Designing a small binder for an Azospirillum repeat protein

How does a small helical protein grip a surface where greasy side chains sit among polar groups and exposed backbone? Covering carbon usually pays, while burying a polar group without a partner usually costs. That is the problem posed by this site on a WD40/YVTN/BNR-like repeat-containing protein from Azospirillum. Every structure here is computer-generated, and every binding effect is predicted from those models rather than measured.

The target sequence: MSAKKKLATMAAALLVGAVVAGPVRAAETLKLNEVSHLHGIAVDPTDPSRLYLASHHGVWLTNPDGTATRVSDNRSDYMGFTPDPAQPDAFFASGHPEKGGNLGVLVSTDGAKTWKQVSAGVNGPVDFHAMDVSPADPKVLYGHYGSVQISRDAGKTWKPFRS

The 76-residue starting binder: MVTFEDVKKLWDSTSEEKKEEIKEAFKKGDGRILLDELINRFFKKFPEFEELALSYGEEQRSIVYVQLMQIVLAES

Predicted complex (target, then binder):
């Protein structure tokens, strides 16, 4: 057996062993009344019995037994947290990290586990304290940050909105 | 602290007409309104659920709101 085959076999075994041995922590679970101040609530569109909770220190998913489990180790304050009705497991948010600063407009496509900025917003980066996706057209978003802004392209560009 | 069983008991004693109003209230969102204002509007319409929360403390209002939404979703 060539040295290349032995090395590939060891690498495959090391990958499995390294994944198992890594610093994997069980997701934190708290009673609902122990979750810090809530800024947002969204129904899980893939399982309507579950709620996402956006708190001062990250996002949680409710369990049937009156507890909630943290969706990731990210502890940012995700404001304006709302589902994207066009995609299951997708959400829009704004917010700020623990260290401060504004995150602009964010999208997650993996159940709020990871986030990507899609725009800064008007006079951004914004921290939308409330956001909604139009039920009539999922490309239309509203965000509240001192005043209301509107996007007509799924959060990529924004304009002031009055009314 | 308010419990799920506290909220469930009040829900079970709620008339079918009011249950339907509560269910309809949860189907509508408005991203131009802050969560605290949505909760305030909800409790203005359904004050008995706010009274339950306030018997444990004002900070329990959002917890009752969440637990009630869970109950409603479980029945859908």
């Amino acid at each position: 057996m060539s040295a290349k085959k032995k090395l590939a076999t060891m690498a495959a075994a090391l990958l499995v062993g390294a994944v198992v041995a890594g610093p994997v922590r069980a997701a934190e679970t708290l009673k609902l009344n122990e979750v810090s101040h809530l800024h947002g609530i969204a129904v899980d569109p893939t399982d309507p019995s579950r709620l996402y909770l956006a708190s001062h220190h990250g996002v949680w998913l409710t369990n049937p037994d009156g507890t909630a489990t943290r969706v990731s180790d990210n502890r940012s304050d995700y404001m304006g947290f709302t589902p994207d009705p066009a995609q299951p497991d997708a959400f829009f948010a704004s917010g700020h990290p623990e260290k401060g600063g504004n995150l602009g407009v964010l999208v997650s496509t993996d159940g709020a586990k990871t986030w990507k900025q899609v725009s800064a917003g008007v006079n951004g980066p914004v921290d939308f304290h409330a956001m909604d996706v139009s039920p009539a057209d999922p490309k239309v978003l509203y965000g509240h940050y001192g005043s209301v802004q509107i996007s007509r392209d799924a959060g990529k560009t924004w304009k002031p909105f009055r009314s | 602290m308010v419990t799920f069983e506290d909220v469930k008991k009040l829900w079970d004693s709620t008339s079918e007409e009011k249950k339907e109003e509560i269910k309809e209230a949860f189907k509508k969102g408005d991203g131009r309104i802050l969560l605290d204002e949505l909760i305030n509007r909800f409790f203005k319409k359904f004050p008995e659920f706010e009274e339950l929360a306030l018997s444990y403390g004002e900070e329990q209002r959002s917890i009752v709101y969440v637990q009630l939404m869970q109950i409603v979703l479980a029945e859908s």

Each step mutates the best design so far, the incumbent, and is compared with it.

Step 1 makes I33F, L35Y and Q60L. Binder Leu35, in helix 3, lies against the target's Leu38, His39, Gly40 and Ile41, while Ile33 and Gln60 have no steady partners. Is this variant going to bind worse?

Prediction: Yes, worse. The model cannot place it reliably. Tyrosine may be too bulky for leucine's spot, but the three mutations cannot be separated.

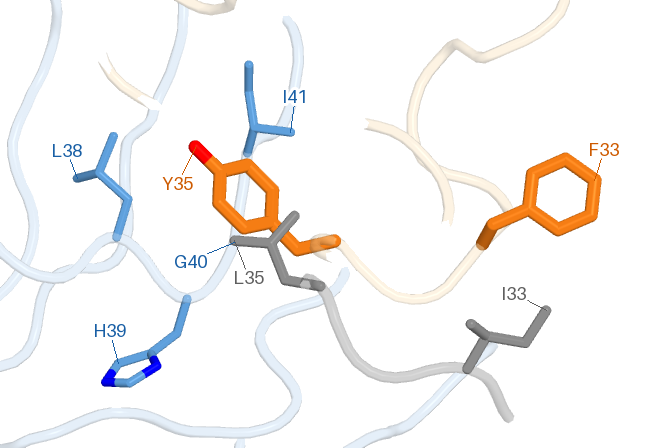
L35Y and I33F near target residues Leu38 to Ile41, with old side chains gray, new ones orange and target residues blue. Here and below, any dashes link polar atoms that lie close in one sampled model; the description keeps to bonds found in a majority of the models.

Step 2 tries G31V, I63F, Y65I and Q70Y. Binder Gly31, in a loop, grazes target Ala130 to Asp132. In helix 5, Ile63 meets target Asn33, Tyr65 meets Ile41, and Gln70 touches Thr62 and hydrogen-bonds to Asn63's backbone. Should we worry about binding?

Prediction: Yes, it should worsen. No dependable pose emerges. Losing glutamine's amide is one plausible cost.

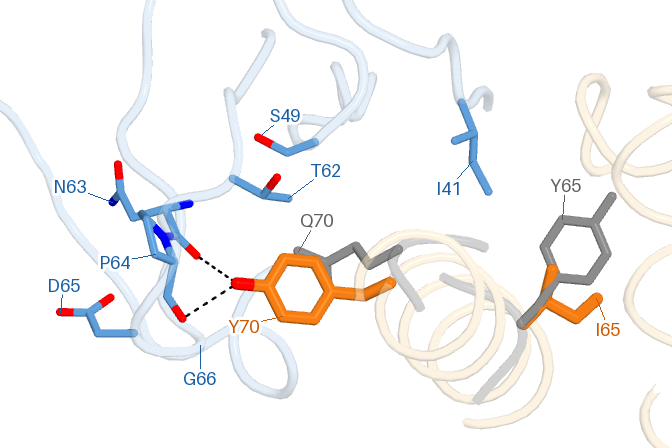
Q70Y and Y65I with target Ile41, Ser49 and Thr62 to Gly66.

Step 3 combines G31I, I63T and V66G. Besides Gly31 and Ile63, this replaces helix 5's Val66, which rests on target Leu32, Ile41 and Leu53. Does that compromise binding?

Prediction: Yes, severely, and the placement is uncertain. Glycine offers those greasy residues no side chain and tends to loosen helices, so it is a likely contributor.

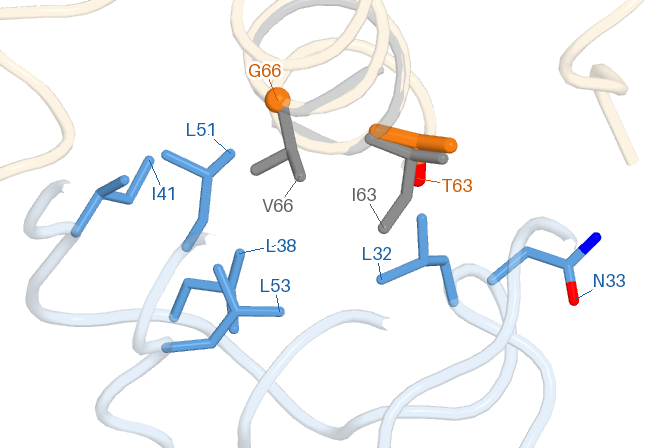
V66G and I63T laid onto the earlier pose, near target Leu32, Asn33, Ile41 and Leu53.

Step 4 brings R32L, I63V, Q70F and L73K. Binder Arg32 brushes target Ala130, Ile63 and Gln70 meet Asn33 and Thr62, and Leu73 leans on Leu51. Will this variant bind worse?

Prediction: Yes, far worse, with no trustworthy pose. Phenylalanine cannot make Gln70's hydrogen bond, and lysine brings charge to a greasy contact. Either could hurt.

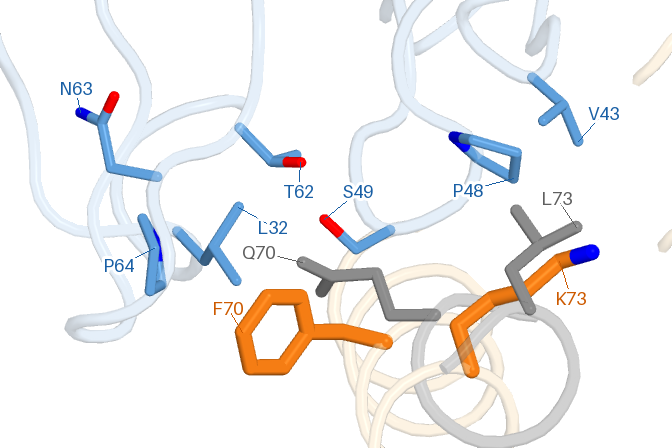
Q70F and L73K with target Val43, Ser49, Thr62 and Asn63.

Step 5 makes I39G, M69A and A74L. Binder Met69, in helix 5, sits against target Leu51; Ile39 and Ala74 hold no steady contact. Might this wreck binding?

Prediction: No, it should enhance it, and this becomes the incumbent. The pose shifts. Leu74 reaches target Pro64, Ala69 just skims Leu51, and Gly39 stays clear. Binder Phe4 gains target Leu32 and Asp65, and Gln70 bonds to Ser49's backbone, though Val66 leaves Leu32 and Ile41. Less bulk at 69 and more at 74 may let the helix settle differently.

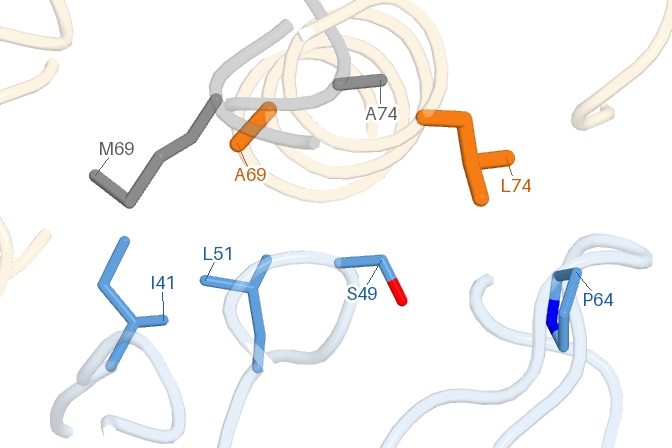
M69A and A74L with target Ile41, Ser49, Leu51 and Pro64.

Step 6 tries F4M, Y65P, Q70E and L74Q. Binder Phe4, in helix 1, covers target Leu32, Asp65 and Gly66. Tyr65 meets Ile41, Gln70 bonds to Ser49 and Thr62, and Leu74 meets Pro64. Is binding compromised?

Prediction: Yes, badly. The model finds no convincing arrangement. Proline disrupts helices, and glutamate cannot donate a hydrogen bond as glutamine does, so suspects abound.

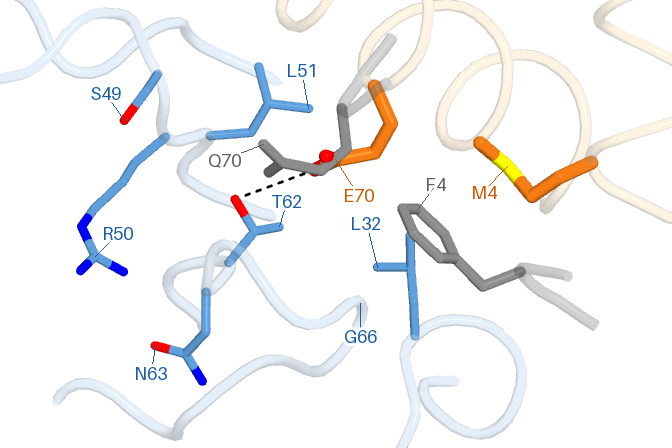
Q70E and F4M with target Leu32, Ser49, Thr62 and Gly66.

Step 7 pairs V2W with F4L. Binder Val2 bonds through its backbone to target Asn33, close to where Phe4 covers Leu32. Is this pair going to bind worse?

Prediction: Yes, much worse, and its pose is unresolved. Leucine may not replace the ring's broad face, or tryptophan may crowd the chain's start.

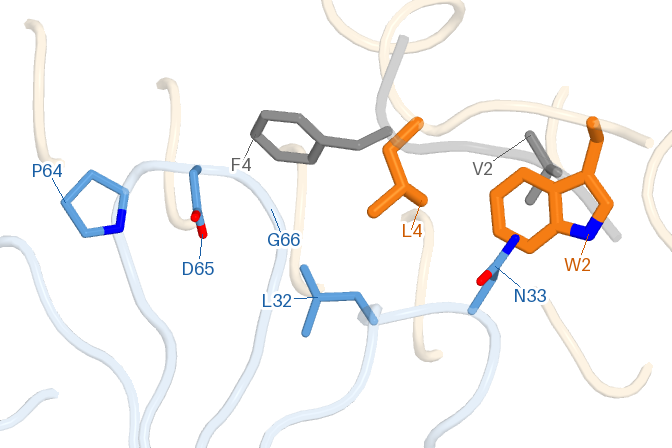
F4L and V2W with target Leu32, Asn33 and Pro64 to Gly66.

Step 8 makes L34M, L73I and L74W. Binder Leu34 touches target Ala130, Leu73 nestles among Val43, Ser49 and Leu51, and Leu74 meets Pro64. Should these swaps worry us?

Prediction: Yes, binding should fall sharply. No reliable pose appears. All three positions remain hydrophobic, which suggests that shape matters too.

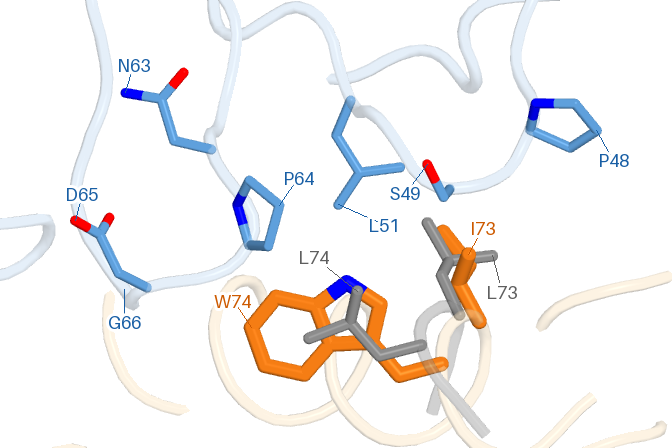
L73I and L74W with target Pro48, Ser49, Leu51 and Pro64.

Step 9 tries L34Y and V66Y. Binder Leu34 touches target Ala130, and Val66 now sits against Leu38 and Leu53. Do two tyrosines compromise binding?

Prediction: Yes, heavily. The model cannot settle on a placement. A large ring may simply not fit where valine did.

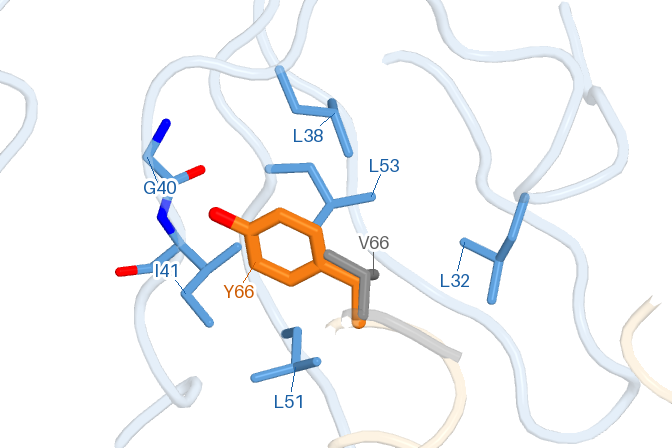
V66Y laid onto the earlier pose, near target Leu32, Leu38, Ile41 and Leu53.

Step 10 combines F4L with Q67Y. Binder Phe4 and helix 5's Gln67 both touch target Leu32. Will the variant bind worse?

Prediction: Yes, worse. Tyr67 contacts target Leu32 and Asn33 and bonds to the latter's backbone, but Leu4 only grazes Pro64 and Gly66. Binder Gln70 also loses its bonds to Ser49 and Thr62. The losses apparently outweigh the gains.

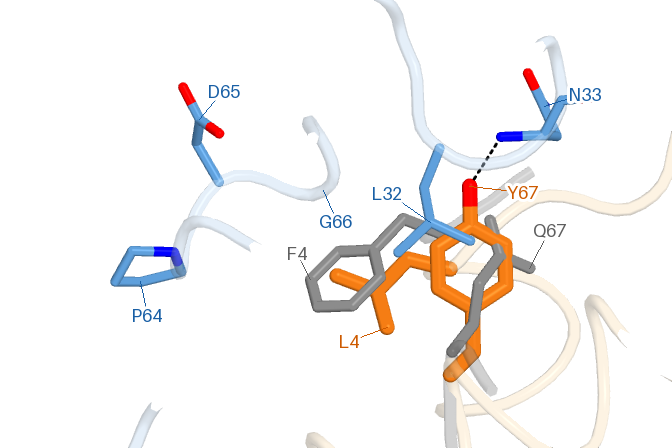
F4L and Q67Y with target Leu32, Asn33 and Pro64 to Gly66.

Step 11 makes F4L, L34F, L35Y and L73F. Binder Phe4 covers target Leu32, Leu34 touches Ala130, Leu35 lies along Leu38, His39 and Ile41, and Leu73 sits by Val43 and Leu51. Could this wreck binding?

Prediction: Yes, it should worsen greatly. Phe34 moves to target Ile41 and Tyr35 to Ala130, while Leu4 and Phe73 make only glancing contact. Binder Gln70 trades its partners for target Asn63's backbone. The added rings probably disturb the fit.

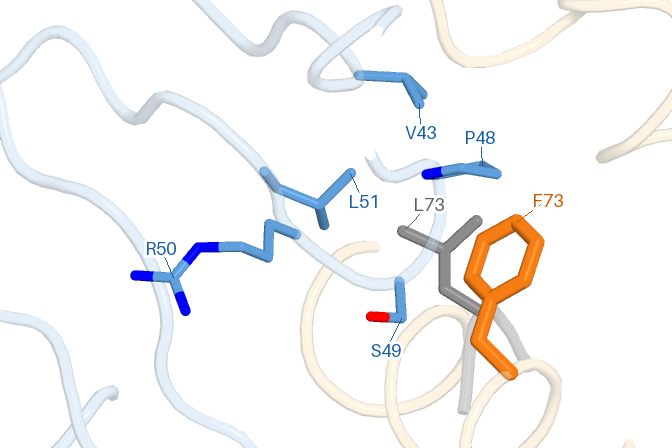
L73F with target Val43 and Pro48 to Leu51.

Step 12 tries F4Q, L34D, Y65N and L73I, replacing binder residues that touch target Leu32, Ala130, Ile41 and Leu51, respectively. Is binding compromised?

Prediction: Yes, severely. Gln4 bonds to target Ser49's backbone and Ile73 moves to Ile41, but Asp34 and Asn65 find no steady partner. Binder Leu74 loses Pro64. A new hydrogen bond seems poor compensation for so much lost hydrophobic surface.

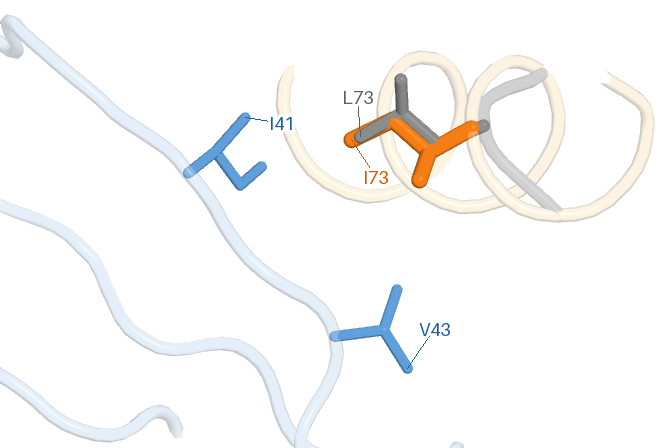
L73I near target Ile41 and Val43, with the old binder laid onto the new pose.

Step 13 pairs L35K with Q67M. Binder Leu35 lies along target Leu38, His39 and Ile41, and Gln67 touches Leu32. Is this variant going to bind worse?

Prediction: No, better, making it the incumbent. Met67 touches target Leu32 and Asn33, while Lys35 has no lasting contact. Flexible, nonpolar methionine may suit Leu32, but neither mutation is tested alone, and the contacts do not explain why Leu35 can be spared.

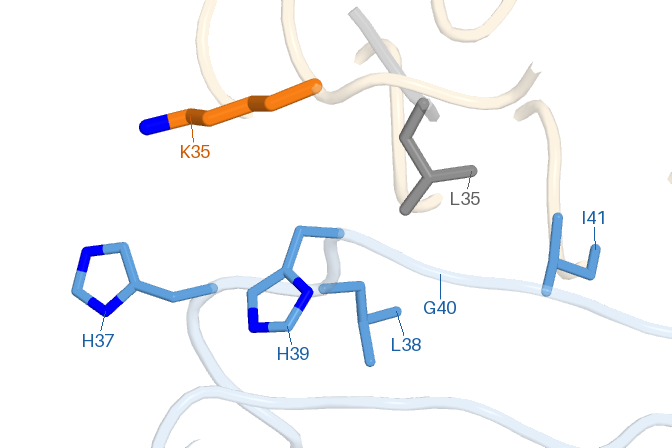
L35K beside target His37 to Ile41.

Step 14 makes G31K and V66A. Binder Gly31 now has no steady partner, and Val66 rests on target Leu38 and Leu53. Should we be worried?

Prediction: No, binding looks about the same, so the incumbent stays. Lys31 brushes target Ile41 and Val43, and Ala66 lightly touches Leu38, Ile41, Leu51 and Leu53. A methyl group may be enough here.

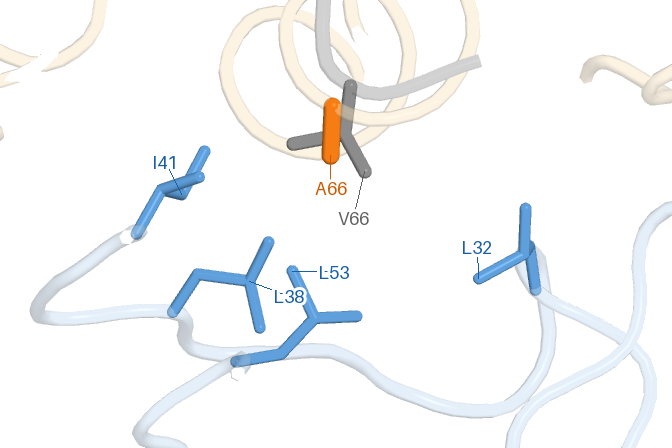
V66A with target Leu32, Leu38, Ile41 and Leu53.

Step 15 tries L34I, K35E and L73F. Binder Leu34 and Lys35 currently lack steady contacts, while Leu73 sits among target Val43, Ser49 and Leu51. Does this compromise binding?

Prediction: Yes, greatly. The pose shifts, with Phe73 on target Val43 and Leu51, Ile34 grazing His39, and Glu35 unengaged. Binder Arg32 gains a salt bridge to target Asp132, but Phe4 loses Leu32, Asp65 and Gly66, probably the larger effect.

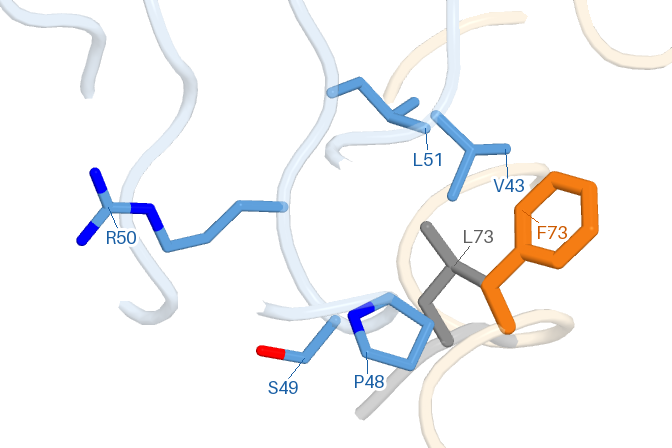
L73F with target Val43, Pro48, Ser49, Arg50 and Leu51.

Step 16 makes G29L, I33N, I63Y and A69V. In the binder's loop, Gly29 has no steady partner and Ile33 touches target Ile41. Ile63 meets target Asn33, and Ala69 skims Ile41 and Leu51. Will this bind worse?

Prediction: No, better, and it takes over as incumbent. In a shifted pose, Tyr63 spans target Leu32, Asn33, Val35 and Leu38 and bonds to Val35's backbone. Val69 fits against Ile41 and Leu51, and Leu29 brushes Ile41 and Val43. Binder Asn33 bonds to target His129's backbone, while binder Asp30 bonds to Val43's and touches Ala42 and Pro83. Fuller packing and backbone bonds plausibly share the credit.

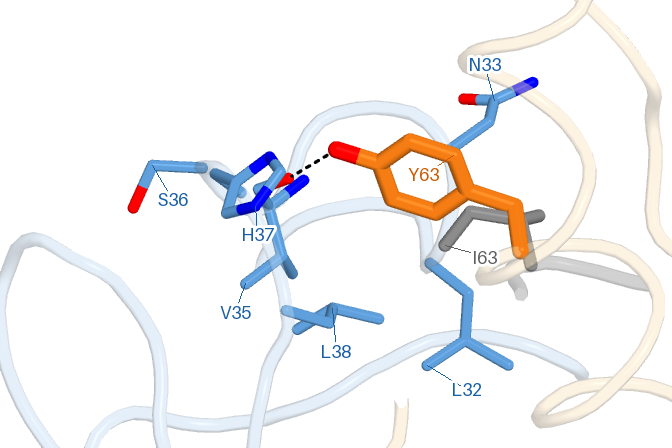
I63Y with target Leu32, Asn33 and Val35 to Leu38.

Step 17 tries V2I, G31F and M67F. Binder Val2 bonds to target Asn33, Gly31 lies lightly against residues including Ile41, Pro83 and Asp132, and Met67 touches Leu32 and Asn33. Might this wreck binding?

Prediction: Yes, it should be far weaker. Ile2 keeps the backbone bond, Phe31 meets target Val43, and Phe67 retains only Leu32. The pose shifts and binder Phe4 loses its patch, perhaps because the new rings displace the binder.

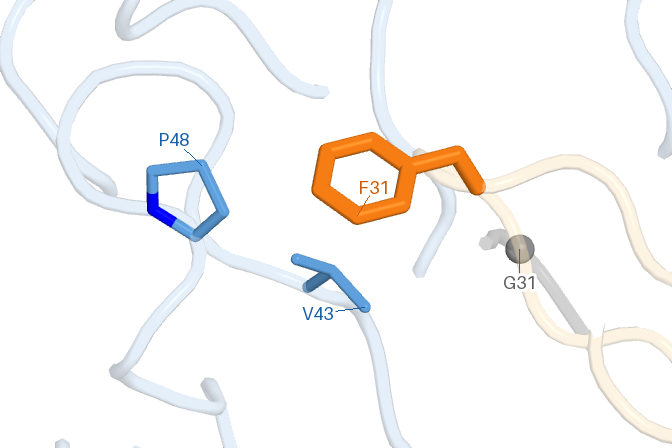
G31F near target Val43 and Pro48, with the old binder laid onto the new pose.

Step 18 pairs L29I with N33H. Binder Leu29 brushes target Ile41 and Val43, and binder Asn33 bonds to His129's backbone. Is binding compromised?

Prediction: No, it stays roughly intact, and the incumbent remains. Ile29 sits firmly against target Ile41, but His33 has no steady partner and binder Asp30 loses its contacts. Better packing may offset the lost bonds.

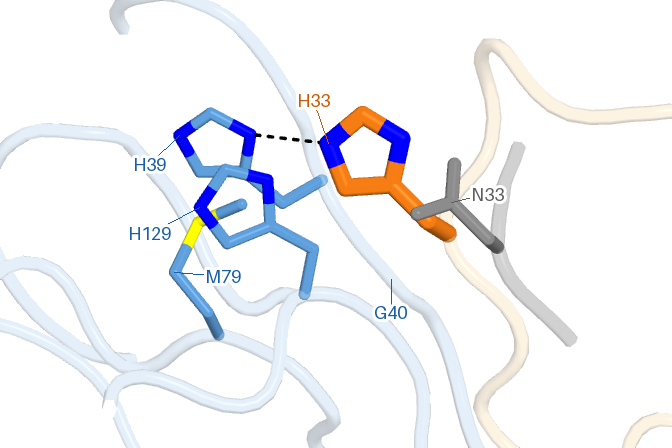
N33H with target His39, Gly40, Met79 and His129.

The best design is the one from step 16, which also carries the mutations of steps 5 and 13. It is predicted to bind far better than the start, with a confidently modelled interface.

Its sequence: MVTFEDVKKLWDSTSEEKKEEIKEAFKKLDGRNLKDELGNRFFKKFPEFEELALSYGEEQRSYVYVMLVQIVLLES

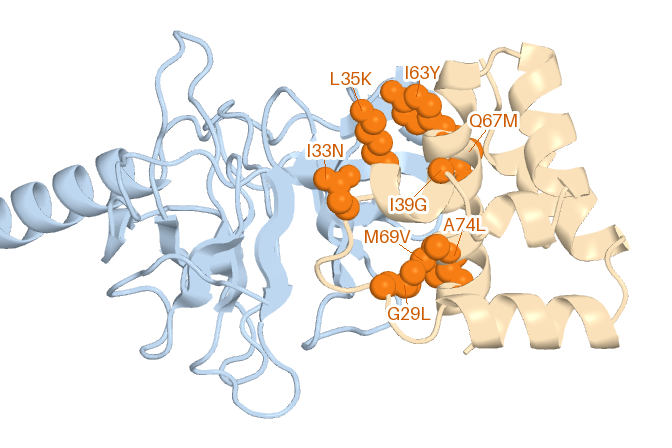
The final complex, with the target pale blue, the binder pale orange and side chains that differ from the start as orange spheres.

What does this target want? Mutations always come in groups here, so lessons about single positions are inferences. The predictions favor a binder whose helix 5 carries the interface: a small aliphatic residue at 66 against target Leu38 and Leu53, valine at 69 against Ile41 and Leu51, leucine at 73 by Val43 and Leu51, and leucine at 74 on Pro64. Tyr63 and Met67 cover target Leu32 and Asn33, helped by Phe4 from helix 1.

Polar groups are favored where they find partners, as with binder Gln70 at target Ser49 and Thr62, and Tyr63's hydroxyl at the Val35 backbone. The loop bonds from binder Asp30 and Asn33 look more negotiable.

The predictions argue against replacing binder Phe4, Gln70, Leu73 or Leu34, which ends up against target Leu38, His39 and Ile41. Every variant that changes one of them fares worse. They also discourage glycine at binder position 66 and aromatic rings at 31, 35, 66 and 67. This surface appears to reward hydrophobic side chains of the right size and shape more than extra bulk.